Side-chain replacements in a minibinder against a putative pre-16S rRNA nuclease

A tryptophan in a loop near the target's C terminus marked one end of the binding site, which ran across neighboring loops and a short strand to a group of helices. The target was a putative pre-16S rRNA nuclease from Calditrichota, and the binder was a 93-residue minibinder. All structures and binding changes described here were computed, not measured.

Target sequence: MQSMARYLAIDLGEKRIGLAISDPTFTIAQPYKTIPFKNLKQLVKDLKQVIHDKEISKVIIGLPLTLKGTFSQKTTEVDEIITELQERLKPVPVVKFDERLTTIQAHSTLKQMGKSPSRHRERVDQLAAMHLLQNYLDRENNWRKQDDT

Starting binder sequence: NEEEEEVEDILIYWEYEIIFLQKQLPIIENFLKDSDKLSEDDRELLRRRIRAIGRLVERLMDEIKEDEKPKDNEMLRELRRLKEQLKELREQV

The predicted pose of the binder on its target:
Amino acid sequence: MQSMARYLAIDLGEKRIGLAISDPTFTIAQPYKTIPFKNLKQLVKDLKQVIHDKEISKVIIGLPLTLKGTFSQKTTEVDEIITELQERLKPVPVVKFDERLTTIQAHSTLKQMGKSPSRHRERVDQLAAMHLLQNYLDRENNWRKQDDT
Amino acid sequence: NEEEEEVEDILIYWEYEIIFLQKQLPIIENFLKDSDKLSEDDRELLRRRIRAIGRLVERLMDEIKEDEKPKDNEMLRELRRLKEQLKELREQV
């Protein structure tokens, strides 16, 4: 019996964690929820629950590079958390992915809706996670062919 | 109160997801402009994406209909338009 698997994307914030999940065919992302970030131990527990409940087969975490593509202090802090999650969430793989554009994408759409991103920070986190996941899915599915028009 | 804030948050969530899904359609259309260059693998990927978007549209419509408020009508109209556009795109794959 083959299980229905999904991917999970995570946008790590200082106080909040944005979550998004894929459909079972790994083609389209949707926002899922925002959870508080208290400490690593609680994060592992919460993520294991999501992995179980949604049958997650891969976790994608955004790496907050600078716009030049380099590591900042924040990038290093997040990378250390990712390394710990890679160990603690086995056998589910945890993959780093570039998030430089995802917050901009979420802000742009909220602005189109007439909403202030600063007043909807919880939504920005979920939407950034959704964009991160969609960008990952598109890359994995080689969906980029339209961008050359 | 907290219940009113939660309702406002879900409306923003629905509106955002609708716009996100609408933005997927031009991408699919652009892919189809060179349809004679599409492999069968490419076509199956398009079919899967169209079906996945369609399922999310149906799920959103069901959720919004249960809310039964007048301001939901515009979102339902947009979702119906999206559903029709997906049907047309599916026929081109």
């Amino acid at each position: 019996m083959q299980s229905m698997a999904r991917y999970l994307a995570i946008d790590l914030g200082e106080k909040r964690i944005g979550l998004a999940i894929s459909d079972p065919t790994f083609t389209i992302a949707q926002p899922y929820k925002t959870i508080p970030f208290k400490n690593l131990k609680q994060l592992v527990k919460d993520l294991k629950q999501v992995i179980h409940d949604k049958e997650i087969s891969k976790v994608i975490i955004g790496l907050p590079l600078t716009l030049k593509g380099t590591f900042s202090q924040k990038t290093t802090e997040v990378d250390e958390i990712i390394t710990e999650l890679q160990e603690r969430l086995k056998p589910v793989p945890v993959v780093k992915f570039d998030e430089r554009l995802t917050t901009i994408q979420a802000h742009s759409t909220l602005k189109q809706m007439g909403k202030s991103p600063s007043r909807h920070r919880e939504r920005v986190d979920q939407l950034a996670a959704m964009h991160l996941l969609q960008n990952y899915l598109d890359r994995e599915n080689n969906w980029r062919k339209q961008d050359d028009t | 109160n907290e219940e009113e804030e939660e309702v406002e948050d879900i409306l923003i969530y629905w509106e955002y997801e609708i716009i996100f899904l609408q933005k997927q359609l031009p991408i699919i259309e652009n892919f189809l402009k060179d349809s004679d260059k599409l492999s069968e693998d490419d076509r199956e990927l398009l079919r899967r994406r169209i079906r996945a978007i369609g399922r999310l549209v149906e799920r959103l419509m069901d959720e919004i209909k249960e809310d039964e408020k007048p301001k939901d009508n515009e979102m339902l109209r947009e979702l119906r338009r999206l559903k029709e556009q997906l049907k047309e795109l599916r026929e081109q794959v």

The binder's first helix lay against the target's helices and strand. Its second helix covered the target loop containing T27 and I28, and the loop connecting the two binder helices rested on the target tryptophan, W143. Each variant was made from the best design so far, called the incumbent, and compared with it.

The first variant combined E to L at position 17 with R to Y at position 49. Binder E17 had rested on target P31, while binder R49 had hydrogen-bonded to the backbone of target T27, formed a salt bridge with D138 and touched W143. With these replacements, the binder was predicted to bind far less tightly. No reliable arrangement of the complex emerged. Tyrosine could not supply arginine's charge, a plausible cause, although the effects of the two replacements could not be separated.

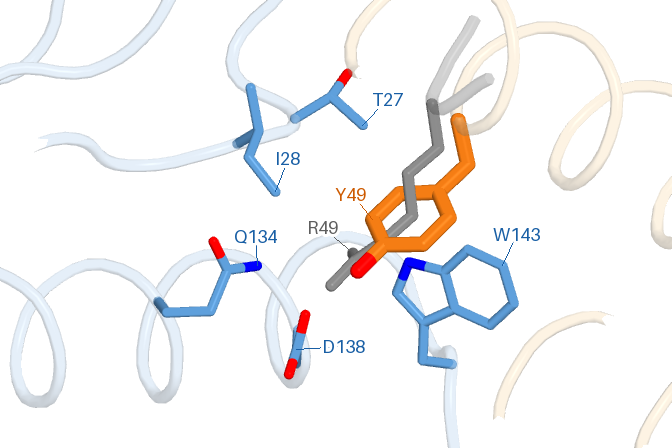
R to Y at binder position 49, with the old side chain gray, the new one orange, and target T27, I28, Q134, D138 and W143 blue. These views use one predicted model apiece and draw its polar contacts as dashes; the discussion ignores those that don't recur across predictions.

The next replacement was I to Q at position 12, where the isoleucine had lain against target M113 and K115. It made for a worse binder in the prediction. The glutamine only grazed target R123, and binder I19 lost contact with target T109. Methionine and the hydrocarbon stem of lysine probably offered a better surface for a nonpolar side chain than for an amide.

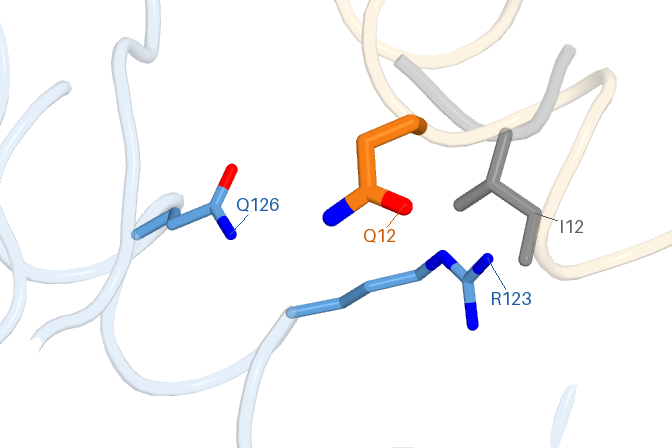
I to Q at position 12 near target R123 and Q126, with the old binder superimposed on the new pose.

Another variant paired Y to T at position 16 with F to N at position 31. Binder Y16 had nestled among target A106, T109, L110, M113, L127, M130 and H131, hydrogen-bonding to T109 and H131. Binder F31, in the connecting loop, had touched target W143, K145 and Q146. The pair tended to worsen predicted binding. The threonine reached only target T109 and L127, and the asparagine only W143. Losing either ring could have mattered by reducing the buried nonpolar surface.

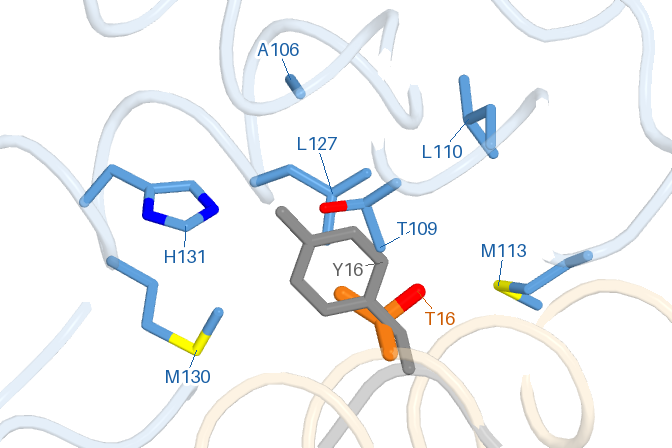
Y to T at position 16, with target residues including T109, M113, L127 and H131.

Y to F at position 13 removed the hydroxyl from a first-helix residue that had touched target P31 and hydrogen-bonded to its backbone. The expectation from the model was stronger binding, and this variant became the incumbent. The phenylalanine kept target P31 and added Q126 and L127, while binder I12 gained target R123. Without a hydroxyl to satisfy, the ring may have settled more snugly against the target helix.

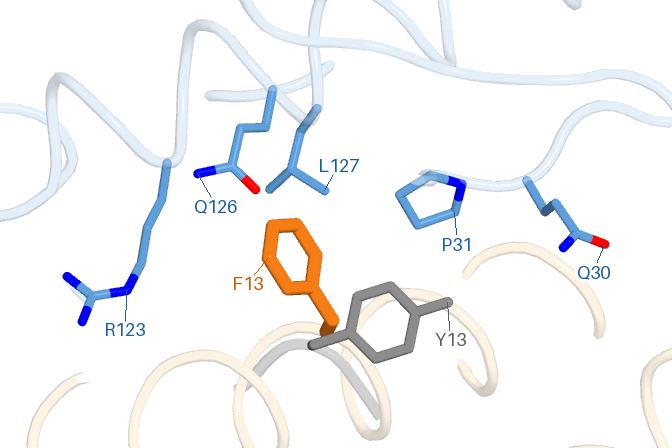
Y to F at position 13, with target Q30, P31, R123, Q126 and L127.

Next came L to Q at position 11 and Q to N at position 24, both in the first helix. Binder L11 had made no lasting target contact, and binder Q24 had leaned on target I28. Predicted binding improved, and both replacements were carried forward. Binder Q11 stayed clear of the target, and N24 only brushed target I28 and W143. Target I28 gained contact with binder R49 but lost it with F20, and binder K23 lost its hydrogen bond to target Q112. These shifts did not explain the gain.

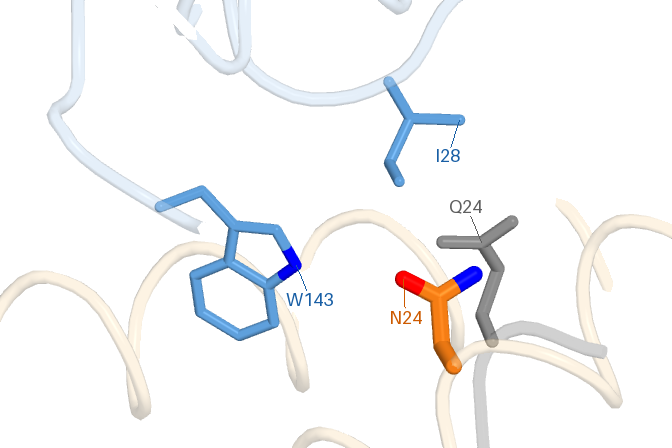
Q to N at position 24, with target I28 and W143.

In the binder's connecting loop, I to P at position 28 replaced a side chain that had rested on target W143. With proline, the binder appeared to bind more tightly in the model, and this variant became the incumbent. The proline had no persistent target contact, but binder F20, L21 and N24 all closed onto target I28. Some other contacts lapsed, including that of binder I27 with target W143. By restricting the backbone, proline may have shaped the loop so that the first helix sat better.

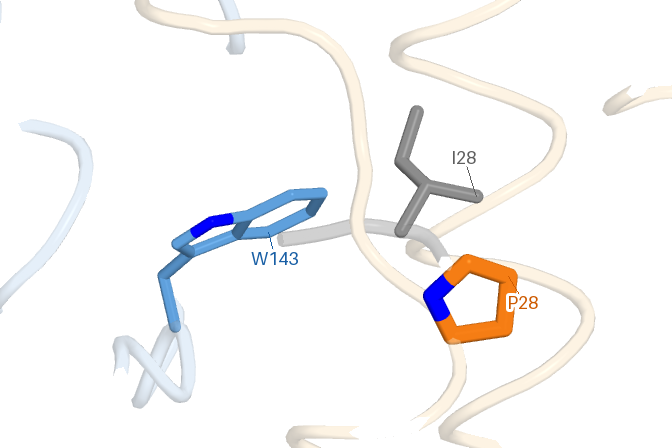
I to P at binder position 28, with target W143.

R to K at position 49 exchanged one positive side chain for another. The arginine had hydrogen-bonded to target T27, including its backbone, touched T27 and W143, and paired with D138. Lysine made for a worse predicted binder. It preserved the packing and the salt bridge but not the hydrogen bonding to T27. Charge alone therefore seemed insufficient, probably because arginine's broad guanidinium group could serve T27 and D138 at once.

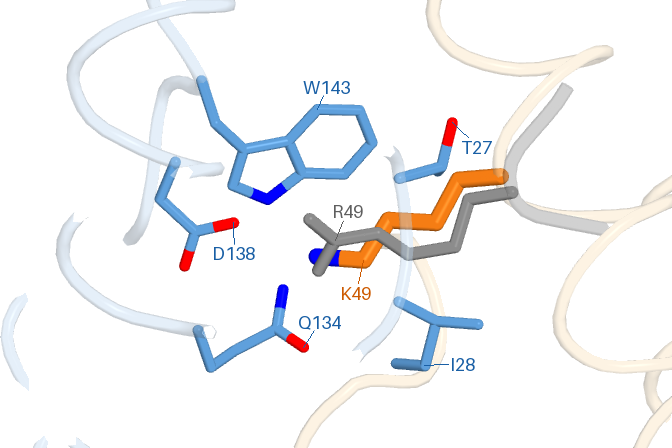
R to K at position 49, with target T27, I28, Q134, D138 and W143.

Consider I to G at position 12, which removed a side chain that lay against target K115 and R123 in the incumbent. It greatly worsened predicted binding, and the binder could no longer be placed on the target with confidence. As with glutamine, lost nonpolar packing was a likely cause, and glycine's flexibility may also have destabilized the first helix.

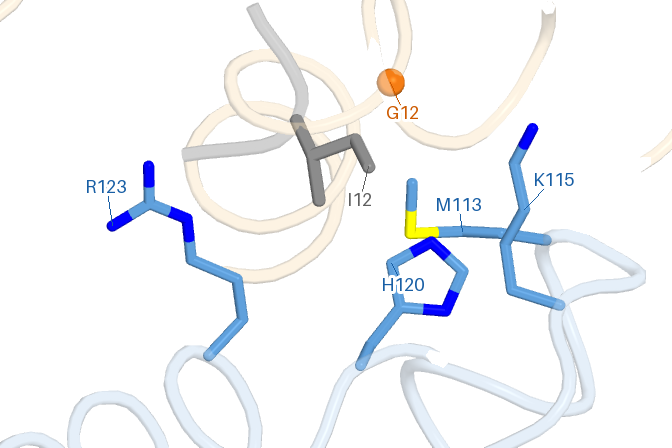
I to G at position 12, with target M113, K115, H120 and R123.

The following variant joined D to S at position 9 with I to T at position 10. Binder D9, early in the first helix, had formed a salt bridge with target R123, whereas I10 had no regular target partner. Binding was expected to remain about the same, so the incumbent stayed. The serine hydrogen-bonded to R123, perhaps compensating for the lost charge pair, and the threonine remained outside the interface.

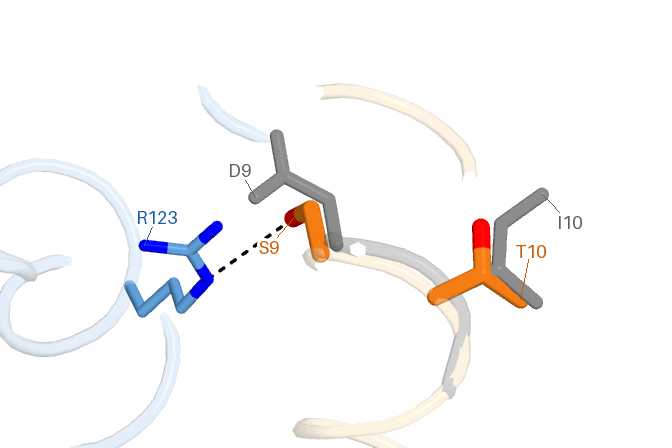
D to S at position 9 and I to T at position 10, with target R123.

R to K at position 48 altered a second-helix residue that had lain across target T25 and T27. Computed binding held roughly steady, and the replacement was not kept. The lysine merely skimmed those threonines, suggesting that this packing contributed little. Unlike its neighbor R49, binder R48 had no hydrogen bonds to the target to lose.

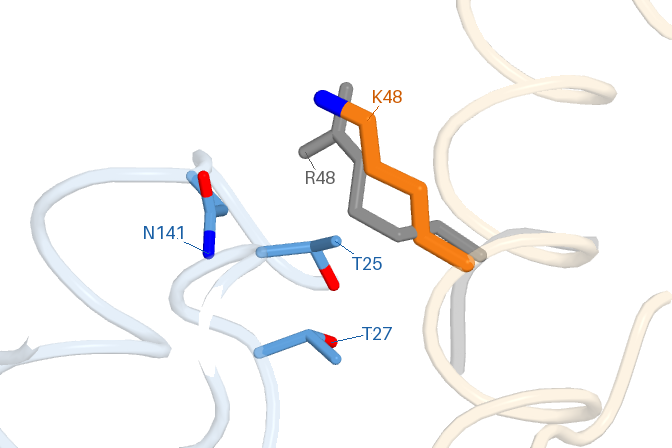
R to K at position 48, with target T25, T27 and N141.

Y to A at position 16 was then combined with I to M at position 53. Binder Y16 had contacted target T109, L110, M113, L127 and M130 and hydrogen-bonded to H131, while binder I53, in the second helix, had touched target I28. With this pair, the binder was predicted to bind far less tightly. The methionine still met target I28, but the alanine reached only L127, and binder F20, L21 and K23 also lost contacts. Together with the earlier threonine variant, this pointed to the missing tyrosine, although position 16 was never changed alone.

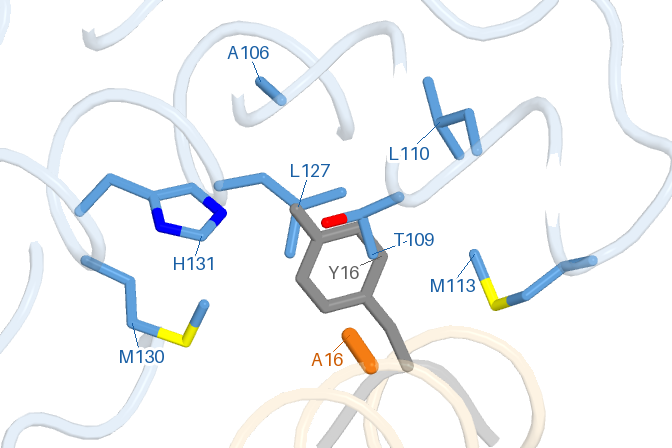
Y to A at position 16, with target residues including L110, M113, L127, M130 and H131.

Another variant carried I to T at position 10, away from the interface, and L to Y at position 56, where the second-helix leucine had touched target I28. These made for an essentially unchanged binder in the prediction, and neither was adopted. The tyrosine reached target Q30 as well as I28, and binder R55 gained a salt bridge with target D23, but binder R49 lost some hydrogen bonding to target T27. Gains and losses may have cancelled.

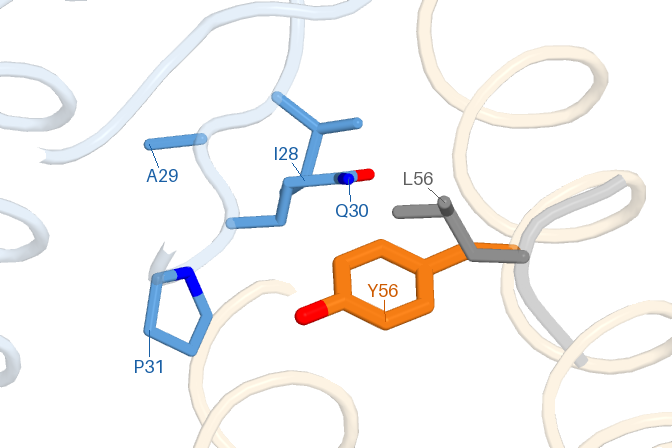
L to Y at position 56, with target I28, A29, Q30 and P31.

R to A at position 55 shortened a second-helix side chain that made only glancing contact with target T25. It tended to leave modelled binding alone, and the incumbent remained. The alanine had no stable target contact. The arginine's salt bridge with target D23 in the starting design was already absent from the incumbent, so there was probably little to lose.

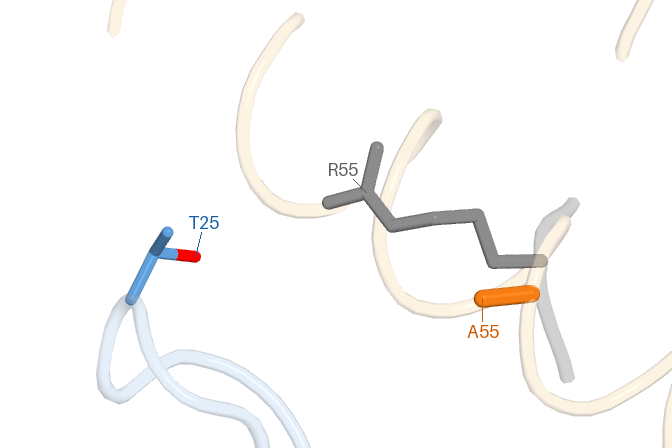
R to A at position 55, with target T25.

D to S at position 9 was also tried alone, again removing the charged partner of target R123. The prediction was for about the same binding, and the aspartate was retained. Serine once more hydrogen-bonded to R123, supporting the inference that a neutral polar contact could stand in for this salt bridge.

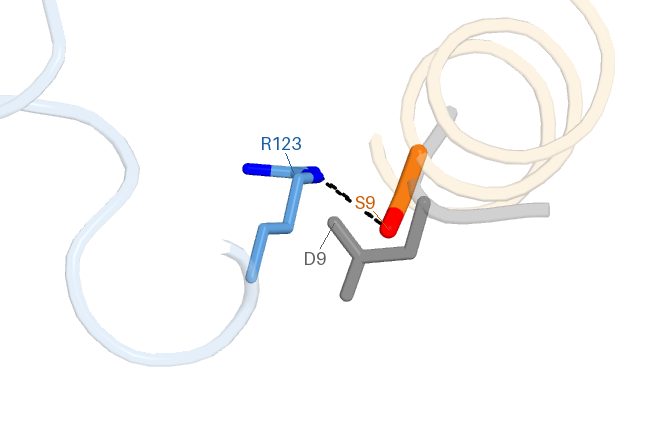
D to S at position 9, with target R123.

L to Y at position 45 was paired with R to Q at position 49. Binder L45 had rested against target N141 and W143, beside R49 and its links to target T27, D138 and W143. Predicted binding deteriorated sharply, leaving no dependable pose from which to read contacts. The shorter, neutral glutamine probably could not reproduce arginine's interactions, though crowding by the tyrosine may also have contributed.

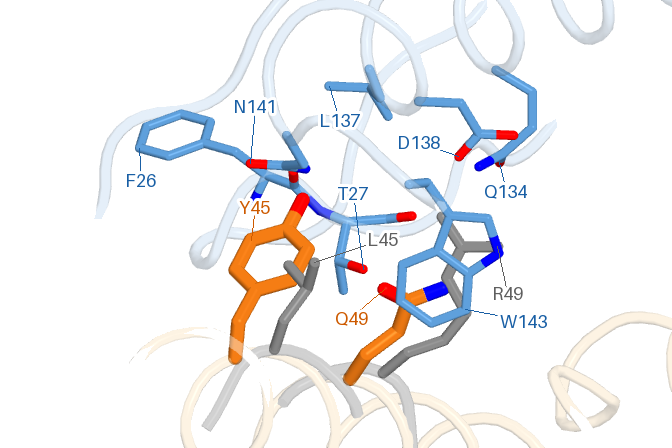
R to Q at position 49 and L to Y at position 45, superimposed on the earlier design's pose, with target residues including T27, D138, N141 and W143.

The best design overall carried L to Q at position 11, Y to F at position 13, Q to N at position 24 and I to P at position 28. It was predicted to bind far better than the starting design, with a confidently modelled interface.

Final binder sequence: NEEEEEVEDIQIFWEYEIIFLQKNLPIPENFLKDSDKLSEDDRELLRRRIRAIGRLVERLMDEIKEDEKPKDNEMLRELRRLKEQLKELREQV

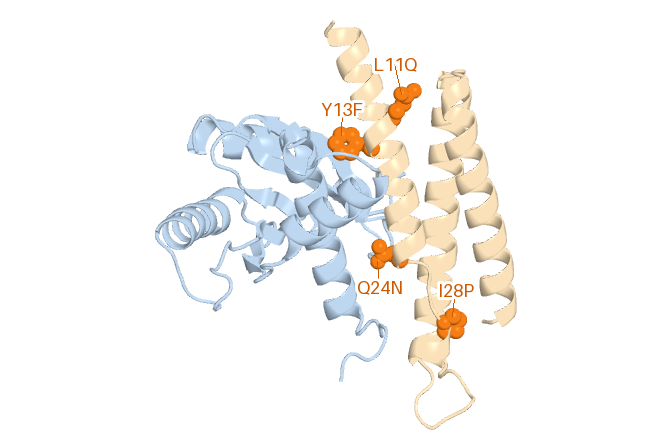
The final complex, with the target pale blue, the binder pale orange and the side chains that differ from the start as orange spheres.

Against this target, the predictions favored a largely nonpolar face on the binder's first helix: isoleucine at position 12 beside target K115 and R123, phenylalanine at 13 between target P31 and L127, and probably tyrosine at 16 to fill the space among the target helices and reach H131. Binder F20 extended this face toward target I28 but was never varied. In the second helix they favored arginine at 49, linking target T27 and D138 while lying against W143. Proline was preferred at binder position 28, apparently for loop shape, and Q11 and N24 were supported only as a pair.

Binder positions 9, 10, 48, 55 and 56 tolerated the replacements tried, without predicted gain. The predictions argued against glutamine or glycine at 12, against variants with a small residue at 16, and against giving up arginine at 49, even for a lysine of the same charge.